A nanobody against a phage tail protein

The starting design was a nanobody (VHH) that sat against several strands of a phage tail protein and reached into the loops beside them.

Target sequence: MDFKDKINGILLTQMGAAIQTGAEALLEFPERKEVYENDWAEQNGGEYDLAEPKFKDKDVTLKMCILANNHAQFWQYRAALFNELKKAGELSLYIFDHDKTYKVFYKKSSGFKISLKRLKNVEKVFVKFDLTFKVLQNEI

Starting nanobody: QLQLVESGGGLVQAGGSMRLSCAASGSISNDLMGWHRQAPGKQRELVAAIFKLLTVYDDSVKGRFTISRDNTKNTVYLQMNSLKVEDTAVYYCARQLDDEDERTYWGQGTQVTVSS

This is the structural model for those sequences.
Amino acid sequence: MDFKDKINGILLTQMGAAIQTGAEALLEFPERKEVYENDWAEQNGGEYDLAEPKFKDKDVTLKMCILANNHAQFWQYRAALFNELKKAGELSLYIFDHDKTYKVFYKKSSGFKISLKRLKNVEKVFVKFDLTFKVLQNEI
Amino acid sequence: QLQLVESGGGLVQAGGSMRLSCAASGSISNDLMGWHRQAPGKQRELVAAIFKLLTVYDDSVKGRFTISRDNTKNTVYLQMNSLKVEDTAVYYCARQLDDEDERTYWGQGTQVTVSS
Repeated sequence: MDFKDKINGILLTQMGAAIQTGAEALLEFPERKEVYENDWAEQNGGEYDLAEPKFKDKDVTLKMCILANNHAQFWQYRAALFNELKKAGELSLYIFDHDKTYKVFYKKSSGFKISLKRLKNVEKVFVKFDLTFKVLQNEI
Repeated sequence: QLQLVESGGGLVQAGGSMRLSCAASGSISNDLMGWHRQAPGKQRELVAAIFKLLTVYDDSVKGRFTISRDNTKNTVYLQMNSLKVEDTAVYYCARQLDDEDERTYWGQGTQVTVSS
């Protein structure tokens, strides 16, 4: 069940939030850092330093949503989520479908859209947005 | 084609229970699904909506109605308990896709009539 995702041990659903898409990018192997090369003119091909491979951190963007009964609850949910995102140090992002906790930090949010069009006398709020995290590779 | 087929409506006595179903073509796992209703002479109003585990309800039905989904059957349900005469309406299933258009797709509706 994909609704048990957590940030810092807190269920996203307790903050009115859910990951819509994008978590699959967390499964990708990290990109290898550039390998130092010596390309001597006197020989074919290059010489490469392969002794200690190192890997890049990567950006992952998750498509998120918040669903709230009214605007007051939406602002409470948005504040709760940002309070977790802005904490010092590494964040813990648990993806239930992967059964894996990723070490990340929050980079930015973007693309906020109100998707449940406001009908007369409808107070419900459904907002979609992107969250971009840096996924840390410092312990591999 | 995207299709939404409602079922489960009918006549029920006040205080009774009824379960509506909405079968969708294709996966609904990333969609906002909802139930709306329209009583005679009134505008269509949102009754309940669900996205994954997130739910919202109109205040008039909170505690009496439960929206749920079964992604393996691509079906959304509305369990209606403690029905009142004022719940009488045509109930419509709604699907908002996860695409850039954010268009809402509607079923044809199912009549719910609550008699006193």

All structures and binding changes described here were computed predictions, not experimental observations. Residues are numbered sequentially along each chain, without an antibody numbering scheme.

The nanobody's CDR2 laid Phe51, Leu54 and Val56 across a largely nonpolar target surface that included Ala18, Cys65, Leu67 and Phe126, and Leu32 of CDR1 joined them. CDR3 formed hydrogen bonds with the target's Gln20, Ser115 and Lys128, while framework Leu46 rested against target Val122 and Lys124. Each new design was built on and compared with the best so far, called the working design.

The first mutation, V56M, replaced a CDR2 valine that nestled among the target's Leu67, Ala68, Asn69 and Lys124. The design ranked far lower and was set aside. It could not be placed reliably on the target, which suggested that a long, flexible methionine did not fit the space filled by a compact valine.

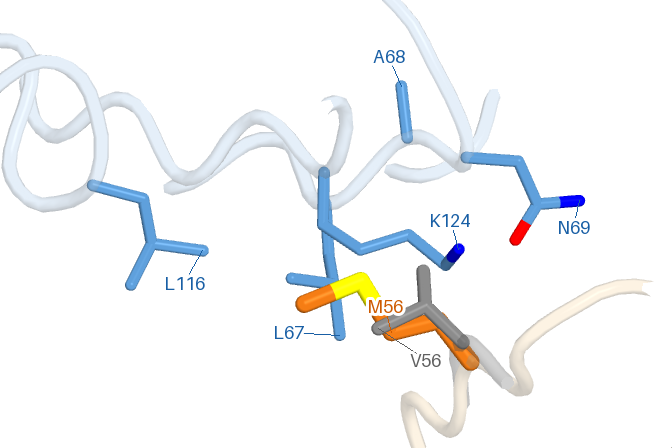
V56M beside target Leu67, Ala68, Asn69 and Lys124, with the old side chain in gray, the new one in orange and target residues in blue. Throughout, dashed lines are the polar contacts of just the one model drawn; the text follows the consensus of the predictions, so the two can differ.

In CDR3, D98E lengthened an aspartate that lay against target Gln20 and hydrogen-bonded to it. Predicted binding was improved, and the mutation entered the working design. Glu98 still touched Gln20, but now also packed against target Thr21, hydrogen-bonded to it and made a backbone hydrogen bond to target Lys128. The extra methylene probably let the same charged group reach a better-placed partner.

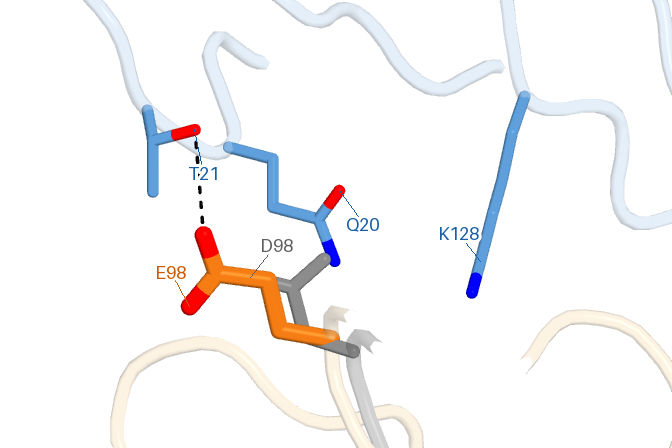
D98E with target Gln20, Thr21 and Lys128.

D58L substituted leucine for a CDR2 aspartate that only grazed target Lys124. This design ranked higher and was carried forward. Leu58 made no closer contact than the aspartate had. Elsewhere, nanobody Glu102 gained packing against target Ser115, while nanobody Leu46 lost its packing against Lys124. These shifts did not clearly explain the gain.

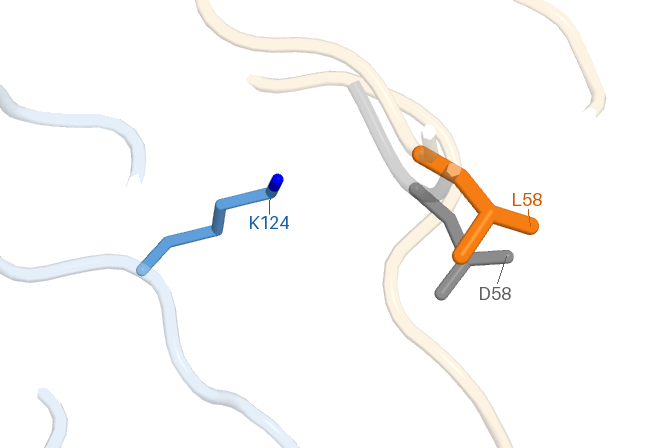
D58L near target Lys124.

T55Y placed an aromatic ring at a CDR2 position where threonine had lightly brushed target Leu67. Predicted binding was essentially unchanged, so Thr55 stayed. The tyrosine was just as marginal a contact, and its added surface apparently went unused, although nanobody Lys52 picked up contacts with target Gln20.

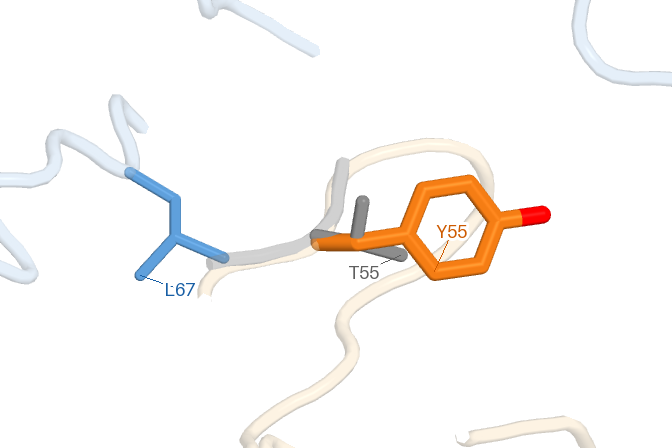
T55Y near target Leu67.

The next design was L53D+E100R. In CDR2, Leu53 had packed against target Phe3 and Thr13, and in CDR3 the backbone of Glu100 had hydrogen-bonded to target Lys128. The pair ranked about level with the working design and was not kept. Asp53 lay near the like charge of target Asp2, and Arg100 scarcely reached Lys128. Both changes looked unfavorable, so the original contacts may have contributed little.

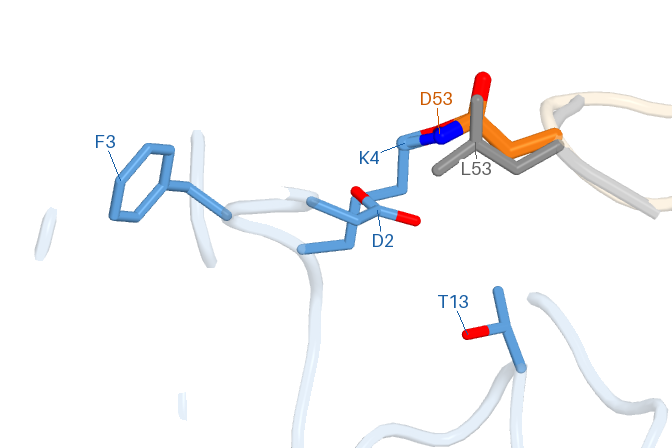
L53D with target Asp2, Phe3, Lys4 and Thr13.

Q96S+L97D altered neighboring CDR3 residues. Gln96 had rested on target Ser115 and hydrogen-bonded to its backbone, while the backbone of Leu97 had bonded to target Lys128. Together the mutations were predicted to diminish binding, and they were dropped. Ser96 only skimmed target Leu116, Asp97 found no lasting partner, and nanobody Glu98 lost its backbone bond to Lys128. This stretch of the loop had probably loosened, though neither mutation could be blamed alone.

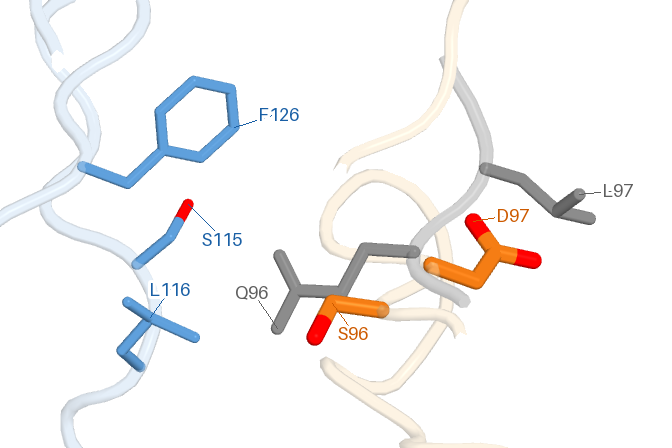
Q96S+L97D with target Ser115, Leu116 and Phe126.

V56N put an amide in place of the valine that contacted target Leu67, Ala68, Asn69 and Lys124. Predicted binding was sharply reduced, and Val56 was retained. No dependable bound arrangement emerged. Asparagine is close to valine in size but polar, whereas methionine is nonpolar but longer, so the site seemed to require both compactness and hydrophobicity.

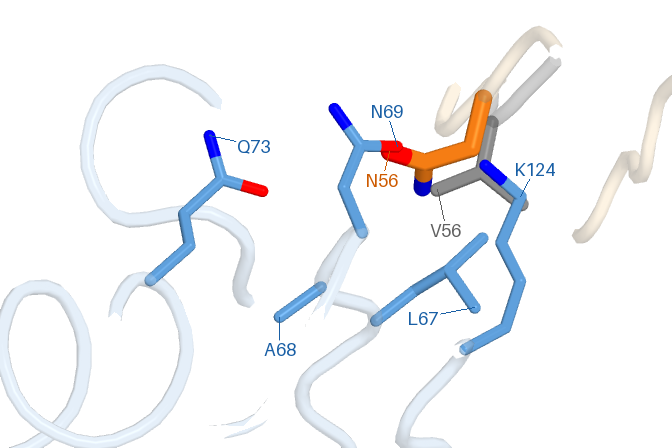
V56N with target Leu67, Ala68, Asn69, Gln73 and Lys124.

V56K+D101S combined a lysine at that same position with the removal of a CDR3 carboxylate that had formed salt bridges with target Lys113 and Lys128. The design ranked far lower and was discarded. Its position on the target was uncertain. A long, positive side chain beside target Leu67 and Lys124 was a plausible cause, given the earlier replacements of Val56, but losing the salt bridges may also have mattered.

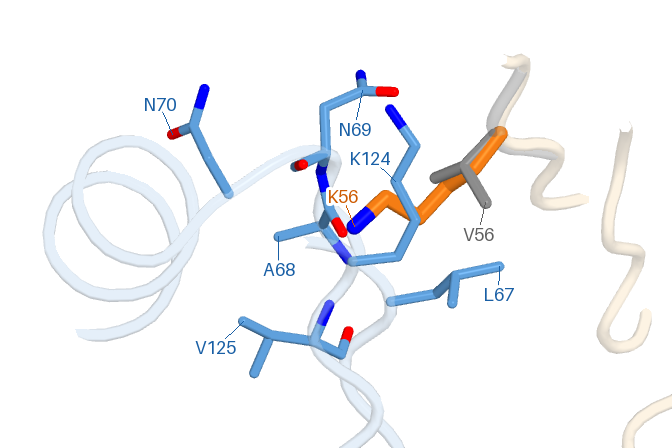
V56K laid onto the earlier design's pose, with target Leu67, Ala68, Asn69 and Lys124.

L54M changed a CDR2 leucine that lay across the target's Thr13, Gly16, Ala17, Ala18 and Leu67. It ranked lower, leaving the working design as it was. Met54 kept most of these contacts but lost Ala18, and a salt bridge between nanobody Glu102 and target Lys117 also disappeared. Branched leucine probably matched this patch of mostly small residues better than unbranched methionine did.

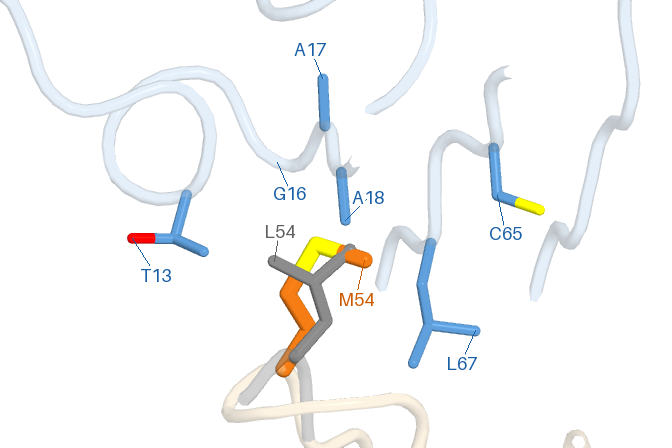
L54M with target Thr13, Gly16, Ala17, Ala18 and Leu67.

In N30D+L54F, the same leucine became phenylalanine, and a charge was introduced at Asn30 of CDR1, which had touched target Gln20 and Thr21 and made a backbone hydrogen bond to Gln20. The pair was predicted to diminish binding greatly and was rejected. The complex could not be modelled with confidence. A rigid ring may have been too bulky for the leucine's site, although the effect of Asp30 could not be separated.

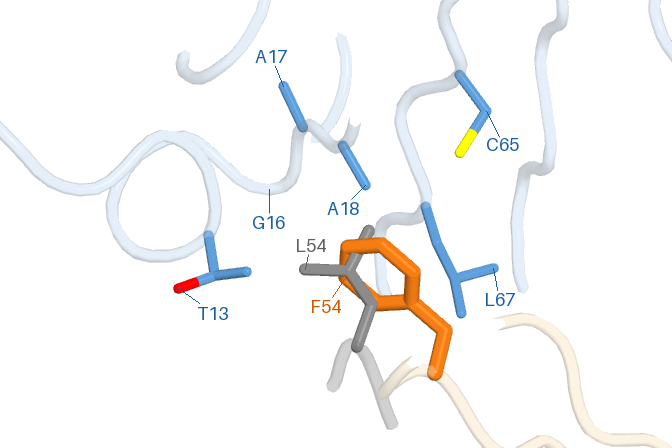
L54F with target Thr13, Gly16, Ala17, Ala18 and Leu67.

F51S+L54R again replaced Leu54, along with its CDR2 neighbor Phe51, which had covered target Ala18, Gln20, Cys65 and Phe126. Predicted binding was severely reduced, and neither mutation was kept. There was no trustworthy binding geometry to inspect. Most likely, a small polar serine and a charged arginine together left the nonpolar target surface without a suitable partner.

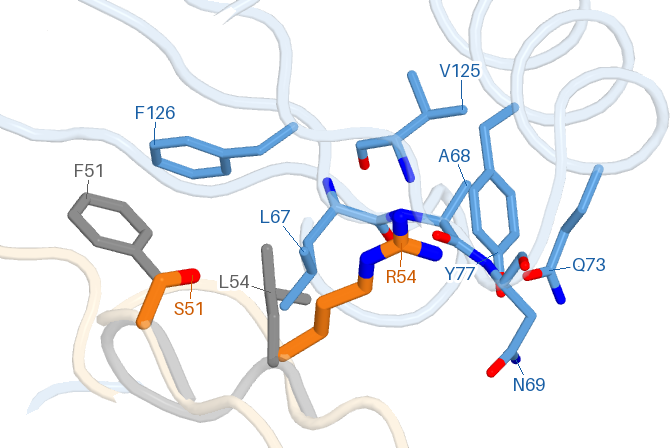
F51S+L54R laid onto the earlier design's pose, with target Leu67, Ala68, Asn69, Tyr77 and Phe126.

S29I+F51I introduced isoleucine both at Ser29 of CDR1, which had no persistent target contact, and in place of that same Phe51 ring. The combination was predicted to boost binding and became the working design. Ile29 packed against target Met1 and Phe3, while Ile51 gave up target Ala18 but held Gln20, Cys65 and Phe126. Nanobody Lys52 also gained a hydrogen bond to the backbone of Gln20. The new hydrophobic contact, a better fit at position 51, or both could have accounted for the gain.

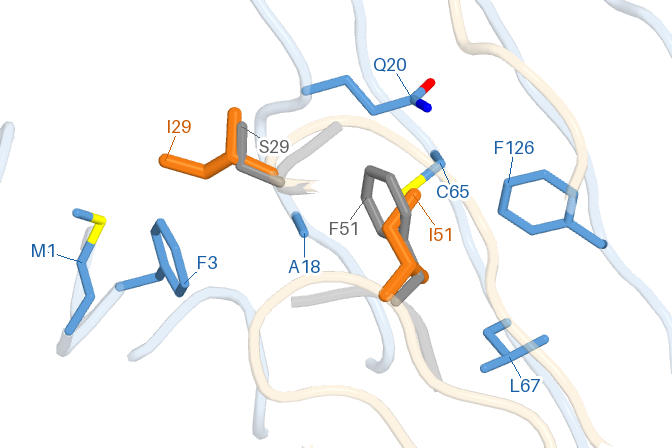
S29I+F51I with target Met1, Phe3, Gln20, Cys65 and Phe126.

I51V then shortened the new isoleucine, which lay on target Gln20, Cys65 and Phe126. The ranking hardly moved, and Ile51 remained. Val51 preserved those contacts and also touched target Leu67, suggesting that the site accepted nonpolar side chains of several sizes.

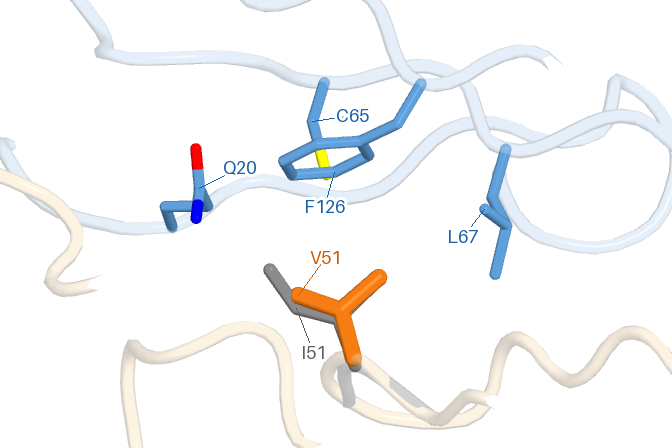
I51V with target Gln20, Cys65, Leu67 and Phe126.

Y57F removed the hydroxyl from a CDR2 tyrosine whose backbone hydrogen-bonded to target Lys124. With predicted binding effectively unchanged, the mutation was not adopted. Phe57 made the same bond, as expected for an interaction that did not use the side chain.

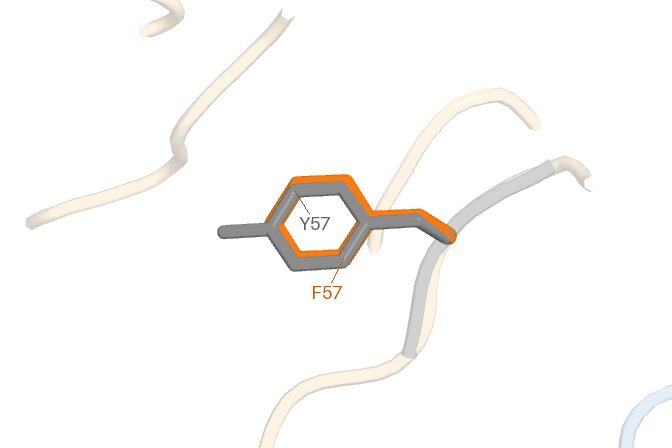
Y57F, with no target residue close enough to be drawn.

I51V+L53E paired the shortening of Ile51, over target Gln20, Cys65 and Phe126, with a charge in place of the leucine that touched target Phe3 and Thr13. This design ranked about the same and was not carried forward. Val51 again added target Leu67. Glu53 kept Thr13 and formed a salt bridge with target Lys4, but nanobody Ile29 lost target Met1 and Phe3. The new ion pair may have been offset by the lost packing.

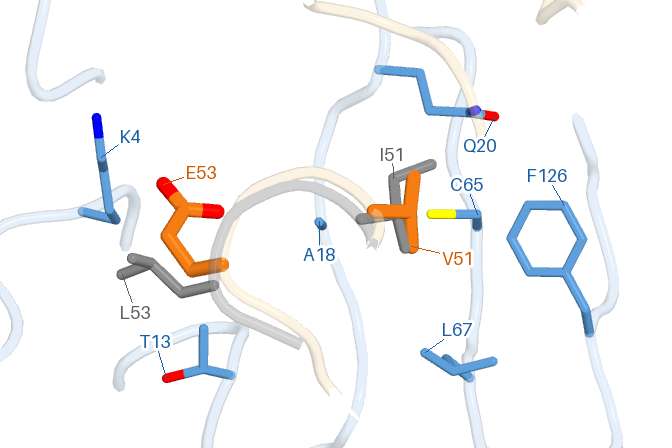
I51V+L53E with target Lys4, Thr13, Gln20, Cys65, Leu67 and Phe126.

The best design overall therefore carried S29I+F51I+D58L+D98E. It ranked far higher than the start, and its interface was modelled with confidence.

Final nanobody: QLQLVESGGGLVQAGGSMRLSCAASGSIINDLMGWHRQAPGKQRELVAAIIKLLTVYLDSVKGRFTISRDNTKNTVYLQMNSLKVEDTAVYYCARQLEDEDERTYWGQGTQVTVSS

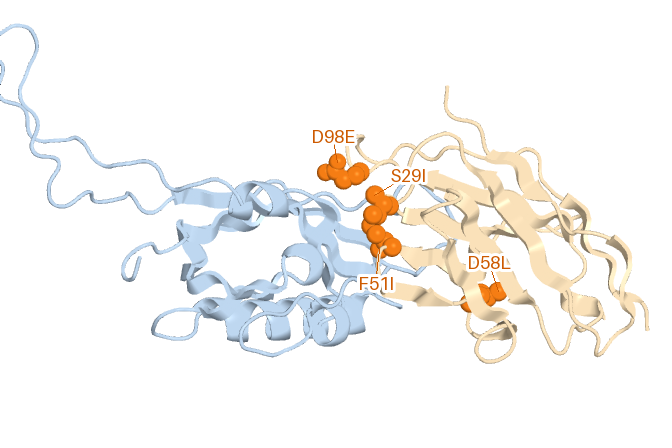
The whole final complex, with the target in pale blue, the nanobody in pale orange and the side chains that differ from the start as orange spheres.

For this target, the predictions favored a binder built around closely fitting hydrophobic residues in CDR2: valine at 56 beside target Leu67 and Lys124, leucine at 54 over target Gly16 to Ala18, and isoleucine or valine at 51 against target Cys65 and Phe126. Around that core they favored Glu98 reaching target Thr21, Leu58 for reasons that stayed unclear, and Ile29 on target Met1 and Phe3, although its benefit was seen only together with F51I. Binder positions 53, 55, 57 and 100 tolerated the mutations tried. The changes to avoid, by these predictions, were longer or polar side chains at 56, departures from leucine at 54, and the joint replacement of Gln96 and Leu97 with shorter polar residues.